User: The target is a DUF4183 domain-containing protein from Eubacteriales.

Target sequence: MVREGDNKMALKLFKLAATAPAITDTNYYYTATAAITVASGASFQLSRTKWSTGSGGTPASFPAKSNGYYNLVVNGVLQQSVFYSVNTASNIHLLNPGTSSYTIPRSAPITLGLAKIDQNSVVIP

Starting binder sequence: SLFEQFEEDLRTLRRIFRRMIRDIVRSMLEEGDYSREEIRDTVRELRQKHYDMTMDIIDNFLAAL

Here is the predicted structure of the unmutated complex.
Amino acid sequence: MVREGDNKMALKLFKLAATAPAITDTNYYYTATAAITVASGASFQLSRTKWSTGSGGTPASFPAKSNGYYNLVVNGVLQQSVFYSVNTASNIHLLNPGTSSYTIPRSAPITLGLAKIDQNSVVIP
Amino acid sequence: SLFEQFEEDLRTLRRIFRRMIRDIVRSMLEEGDYSREEIRDTVRELRQKHYDMTMDIIDNFLAAL
């Protein structure tokens, strides 16, 4: 009468509550006050004290990415992860692992985004 | 030659990362705001970036054969 597969699909839908991921997106802002040139094999420190939060204060630290990821956007351009390093205690370094120098113009906006995915357990009956 | 360029690319990348790691670690030590664990984690991250770029060089060489 009822096929065994059909019955299993109906039972599968009966008592499940989905896990509801919570996505937290935190942004930090830095403005280059002068042009920044990074020679091949060099780095440049974007000092923590020159960053601001969305509320306007300076961050006490940069959070670890843990269950998330960073995005660094320089003058509107998303940077490959090999071109920066985030130190969770205090600083971000721009890196140049390439063979040519690059320059960030004065007043260029620099944004670090952290997207974290937190998973809270939902009671499954 | 293709192989000579491949060897030069690997050598150049190794030199670049050795300098970057040295300079960043020295800077972190001079500031004094970093725990030993934080410095180790930074070096680990930089070494991972070096590995990823090395694999790109290898993949490009193999694709050109």
């Amino acid at each position: 009468m009822v096929r065994e597969g059909d019955n299993k699909m109906a039972l599968k839908l009966f008592k499940l509550a989905a896990t509801a991921p919570a996505i937290t997106d935190t942004n930090y802002y830095y403005t280059a006050t002068a042009a920044i040139t990074v020679a091949s094999g060099a780095s440049f420190q974007l000092s923590r004290t020159k960053w601001s939060t969305g509320s306007g204060g300076t961050p006490a630290s940069f959070p670890a990415k843990s269950n998330g990821y960073y995005n660094l956007v320089v003058n509107g351009v998303l940077q490959q992860s090999v071109f920066y390093s985030v130190n969770t205690a205090s600083n971000i370094h721009l890196l140049n692992p390439g063979t040519s120098s690059y320059t960030i113009p004065r007043s260029a906006p620099i944004t670090l985004g952290l997207a974290k995915i937190d998973q809270n357990s939902v009671v499954i009956p | 030659s293709l192989f000579e360029q491949f060897e030069e690319d690997l050598r150049t990348l190794r030199r670049i990362f050795r300098r970057m790691i040295r300079d960043i670690v020295r800077s972190m030590l001079e500031e004094g705001d970093y725990s030993r664990e934080e410095i180790r984690d930074t070096v680990r991250e930089l070494r991972q970036k070096h590995y990823d770029m090395t694999m790109d060089i290898i993949d490009n060489f193999l694709a050109a054969l």

All structures and binding effects here are computed, not measured.

Does M20V+E31D+H50E reduce binding to the target?

Model: Yes, predicted binding falls sharply. In the starting design, our baseline, Met20 on the binder's first helix rests against target Gly41, Ala42, Leu95 and Pro97. Binder Glu31 hydrogen-bonds to target Gln45, while His50 on the second helix makes no lasting contact. The mutant cannot be placed reliably on the target. Valine may be too short to cover methionine's patch, but the swaps come together, so none can be singled out.

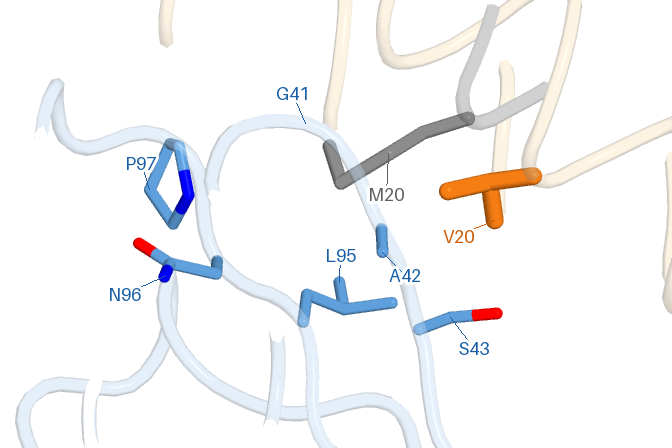
M20V beside target Gly41, Ala42, Leu95 and Pro97, with the old side chain gray, the new one orange and target residues blue. Throughout, dashed lines are the polar contacts of just the one model drawn; some don't hold up in repeat predictions, and the text doesn't count them.

User: Is it correct to say that K49A outperforms the baseline?

Model: Incorrect; it is predicted to underperform badly. Binder Lys49, on the second helix, hydrogen-bonds to the backbone of target Ser81 and Tyr84 and lies against Val82, Ser85 and Leu95. Lysine offers both a greasy stem and a charged tip that can donate hydrogen bonds. Alanine has neither, which probably explains why no dependable binding position remains.

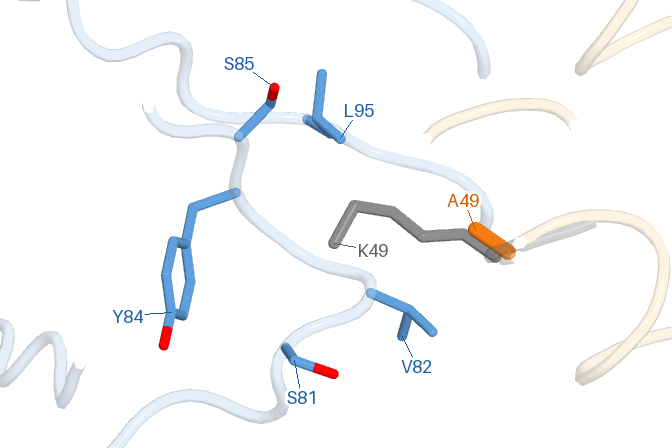
K49A, overlaid on the earlier pose, near target Ser81, Val82, Tyr84, Ser85 and Leu95.

User: Does T12V+M20F+L46F hold on to the target more tightly?

Model: Seemingly not; its predicted grip loosens greatly. Binder Thr12 only grazes target Thr99, but binder Met20 and Leu46 both press on target Leu95, one from each helix. The mutant has no convincing bound arrangement. Rigid rings at both positions might crowd that shared spot, though neither is tested alone.

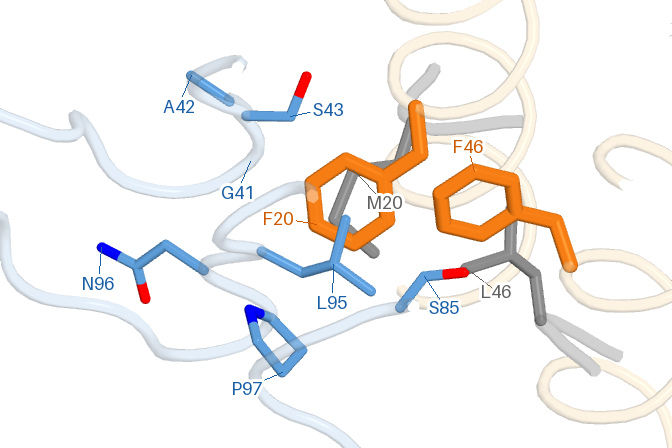
M20F and L46F around target Gly41, Ser85, Leu95 and Pro97.

User: Does M53T favour binding or disfavour it?

Model: It strongly disfavours it in the predictions. Binder Met53, on the second helix, touches target Val82 and Pro97, both nonpolar. With threonine, the binder's placement becomes uncertain. A short, partly polar side chain likely cannot span those residues as flexible methionine does.

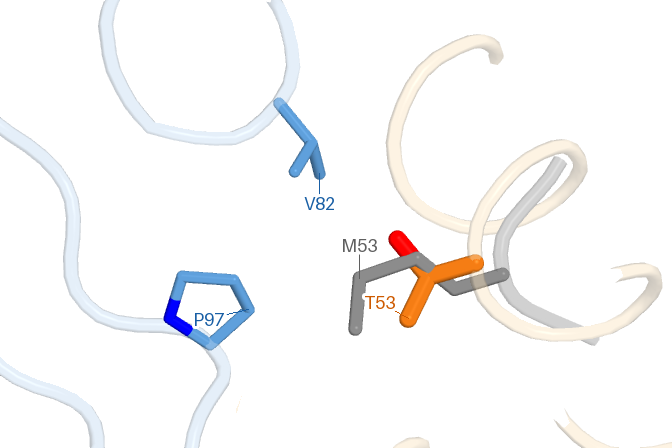
M53T with target Val82 and Pro97.

User: True or false: compared with the baseline, S27E changes binding very little.

Model: False; predicted binding improves. Binder Ser27, on the first helix, merely brushes target Gln45. Glutamate reaches further and hydrogen-bonds to His93 on a target strand. Its carboxylate is a good acceptor, so this added bond plausibly accounts for the gain. The mutant becomes the baseline.

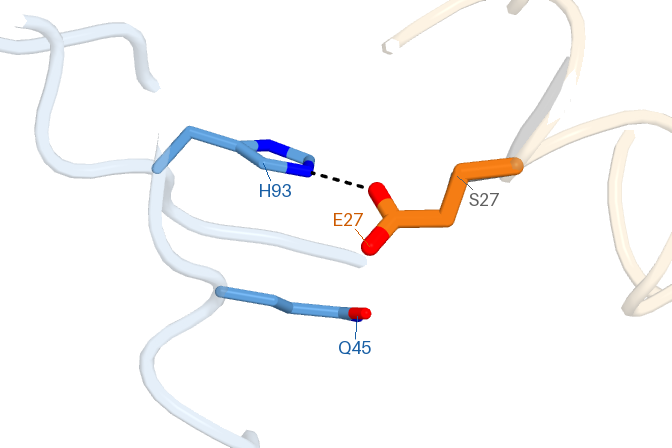
S27E with target Gln45 and His93.

User: Does I24V+D33E+T54A make this a better or a worse binder?

Model: A worse binder, by prediction. Ile24, on the binder's first helix, sits against target Ser43 and His93, whereas the smaller valine keeps only His93. Binder positions 33, in the loop, and 54, on the second helix, make no consistent target contact before or after. The lost packing is a possible cause, but indirect effects of the other swaps cannot be excluded.

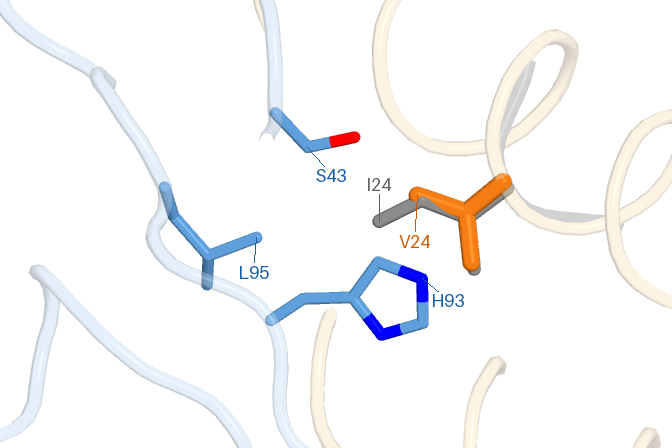
I24V near target Ser43, His93 and Leu95.

User: Does L13F reduce binding?

Model: Yes, the expected reduction is large. Binder Leu13, on the first helix, only skims target Pro97. Phenylalanine settles against both Pro97 and Thr99, but binder Met53 loses its contact with target Val82. The ring may shift how the helices sit, gaining local contact at the expense of the overall fit.

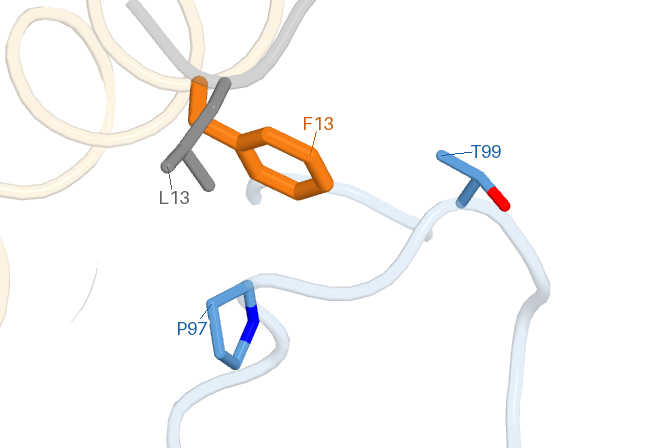
L13F with target Pro97 and Thr99.

User: Is it correct that M20D+E31K+E45R outperforms the baseline?

Model: Incorrect; its computed performance is far poorer. In this baseline, binder Met20 contacts target Gly41 and Leu95, and binder Glu31 lightly touches target Gln45. Binder Glu45, on the second helix, rests on and hydrogen-bonds to target Ser85. The mutant finds no trustworthy pose. Putting a charge on a nonpolar patch could be costly, as could reversing the other charges, and these effects cannot be separated.

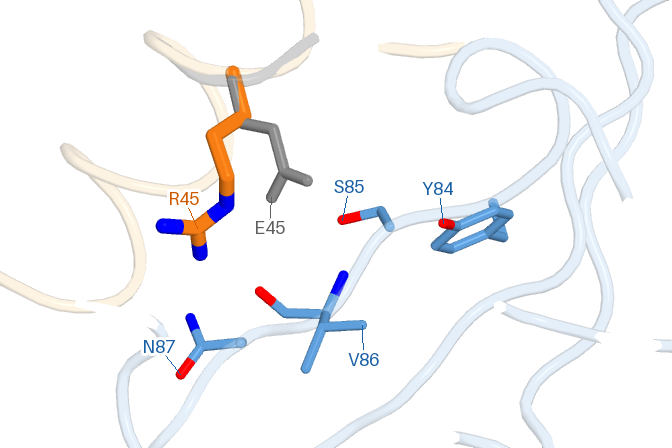
E45R, overlaid on the earlier pose, near target Tyr84, Ser85, Val86 and Asn87.

User: Does I16S+M20T+K49T hold on more tightly?

Model: Seemingly not; the modelled grip is much looser. On the binder's first helix, Ile16 covers target Gly41 and Pro97, and Met20 covers Gly41 and Leu95. Binder Lys49 supplies the hydrogen bonds to the target backbone. All become short hydroxyl-bearing residues, and the complex is no longer well defined. Lost reach and nonpolar surface are likely reasons, consistent with K49A.

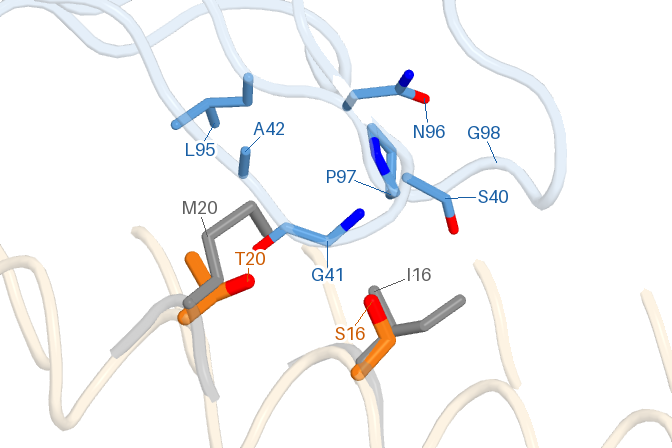
I16S and M20T, overlaid on the earlier pose, near target Gly41, Leu95 and Pro97.

User: Does I16F favour binding or disfavour it?

Model: It is predicted to disfavour it heavily. Binder Ile16 fits against target Gly41 and Pro97, but phenylalanine leaves no reliable docking arrangement. Both are hydrophobic, so shape is the probable issue: this spot seems unable to accommodate a broad, flat ring.

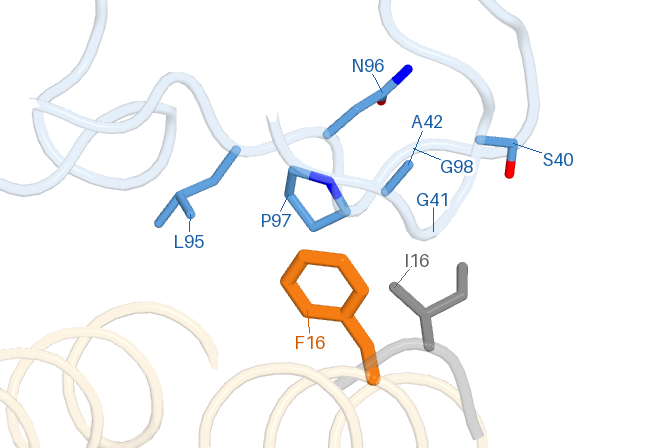
I16F near target Ser40, Gly41, Pro97 and Gly98.

User: True or false: E31D changes binding very little.

Model: True, according to the predictions. Binder Glu31 makes only glancing contact with target Gln45, and the shorter aspartate does likewise with the same charge. A backbone hydrogen bond between binder Glu38 and target Asn87 disappears at no evident cost. This suggests that the other swaps drove the loss in M20V+E31D+H50E, although that mutant had a different baseline. The baseline keeps Glu31.

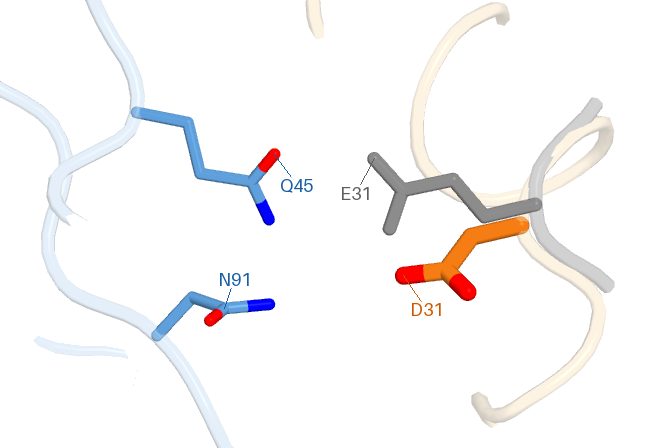
E31D with target Gln45 and Asn91.

User: Is I16T+I24T+E27H a better or a worse binder?

Model: A worse one, as modelled. Binder Thr16 keeps target Pro97 but loses Gly41. Binder Thr24 still touches target His93 and now hydrogen-bonds to Ser43. Binder His27 gives up glutamate's bond to target His93, instead bonding to the Ser43 backbone and leaning on Gln45.

Elsewhere, binder Met20 gains a backbone hydrogen bond with target Gly41 and contact with Asn96, binder Met28 meets target His93, and binder Lys49 leaves target Val82. The contacts do not clearly explain the decline; the new polar bonds may simply not repay what is lost.

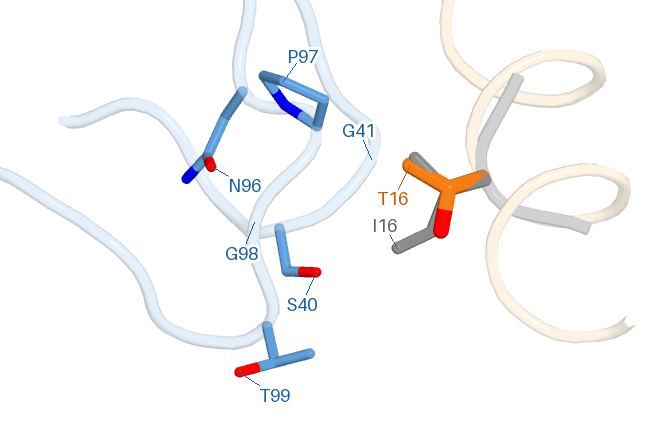
I16T near target Gly41, Asn96, Pro97 and Thr99.

User: Does I16M+L46I+K49R reduce binding?

Model: Yes, predicted binding drops steeply. Binder Ile16 normally meets target Gly41 and Pro97, binder Leu46 meets target Leu95, and binder Lys49 bonds to the backbone of target Ser81 and Tyr84. The mutant has no credible bound position, even though each swap preserves hydrophobicity or charge. Exact shape probably matters at one or more of these sites, since isoleucine branches earlier than leucine and arginine's tip is broader than lysine's.

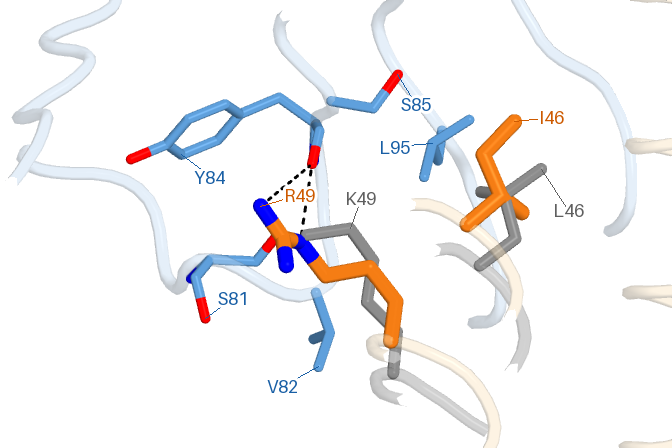
K49R and L46I near target Ser81, Val82, Tyr84, Ser85 and Leu95.

User: Is it correct that T12E+D33E+T42M outperforms the baseline?

Model: Correct; it is predicted to do so by a wide margin. Binder position 12 still only grazes target Thr99, and position 33 still has no persistent contact. On the binder's second helix, Thr42 hydrogen-bonded to target Asn87, whereas Met42 stretches across Ser85, Asn87 and His93. Binder Met20 also gains target Asn96. Meanwhile, binder Ile24 loses target His93, binder Lys49 loses target Ser85, and the backbone bond between binder Glu38 and target Asn87 goes.

A long, flexible side chain can fit closely even against polar residues, so Met42 is a plausible contributor, but no mutant isolates it. All three swaps enter the baseline.

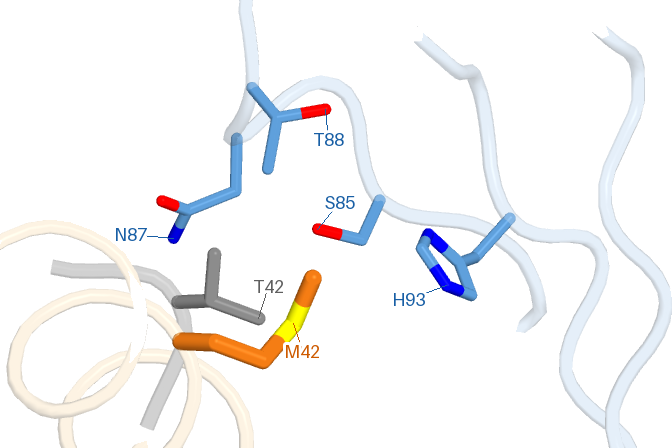
T42M with target Ser85, Asn87, Thr88 and His93.

User: Does M20A+Y34F+K49M hold on more tightly?

Model: Seemingly not; the computed grip weakens drastically. Binder Met20 now covers target Gly41, Leu95, Asn96 and Pro97, which alanine could hardly do. Tyr34, in the binder's loop, hydrogen-bonds to target Gln45 and Asn91 and touches Thr88; phenylalanine lacks its hydroxyl. Methionine at binder position 49 resembles lysine's stem but lacks the tip that bonds to the target backbone. Any of these losses could explain why the mutant cannot be positioned with confidence.

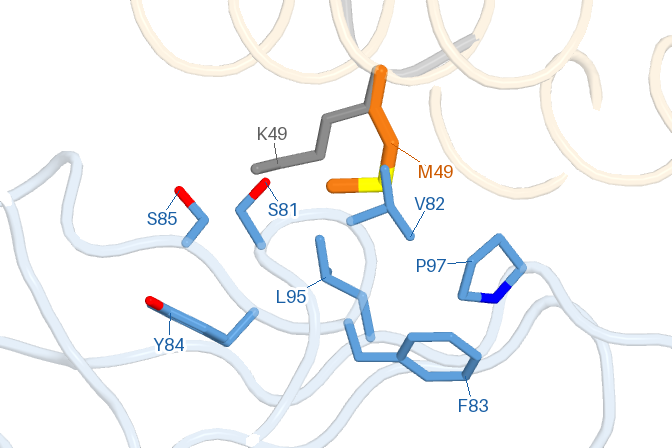
K49M, overlaid on the earlier pose, near target Ser81, Val82, Tyr84 and Leu95.

User: Does F17T favour binding or disfavour it?

Model: It disfavours it severely in the predictions. Binder Phe17, on the first helix, lies against target Pro97, and aromatic rings often pair well with proline. With threonine, no clear binding mode emerges. The small polar residue probably leaves that surface uncovered and may also weaken packing within the binder.

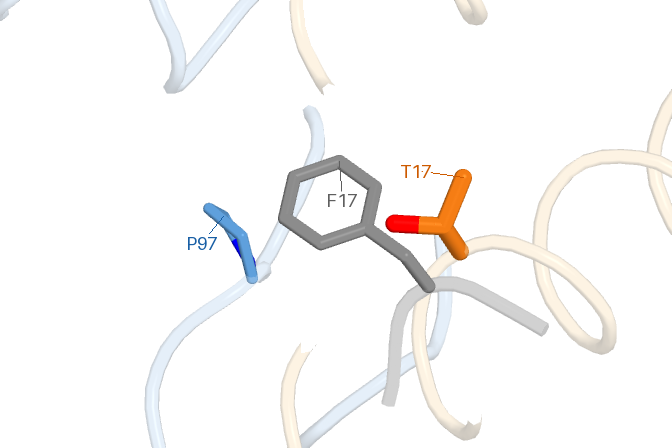
F17T with target Pro97.

User: Which design is best overall?

Model: The one carrying T12E+S27E+D33E+T42M. It has a confidently modelled interface and is predicted to bind far better than the starting design.

Final binder sequence: SLFEQFEEDLRELRRIFRRMIRDIVREMLEEGEYSREEIRDMVRELRQKHYDMTMDIIDNFLAAL

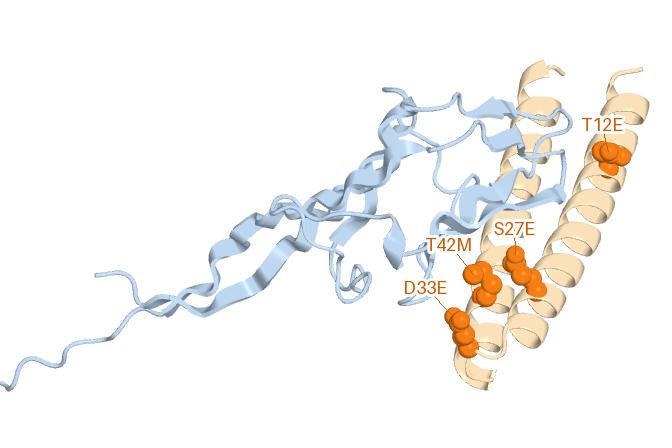
The final complex, with the target pale blue, the binder pale orange and side chains that differ from the start as orange spheres.

User: What does this target want from a binder?

Model: The predictions favour well-fitted nonpolar cover over target Gly41, Val82, Leu95 and Pro97. On the binder, that means compact Ile16, aromatic Phe17 and long, flexible Met53, each supported by a single swap. Met20, Ile24 and Leu46 also look worth keeping, though they change only in combinations.

Among polar contacts, they favour binder Lys49 reaching the backbone of target Ser81 and Tyr84, and binder Glu27 reaching target His93 and, in the final design, Gln45. Binder Met42 against target Ser85, Asn87 and His93 is promising but not isolated. Further hydrogen bonds come from binder Arg19 to the target's Ser40 backbone, binder Tyr34 to target Gln45 and Asn91, and binder Glu45 to target Ser85 and Asn87; their individual worth is unknown. Binder position 31 accepts either acidic residue.

The predictions argue against phenylalanine at binder positions 13 and 16, small polar residues at 17 and 53, and trimming Lys49.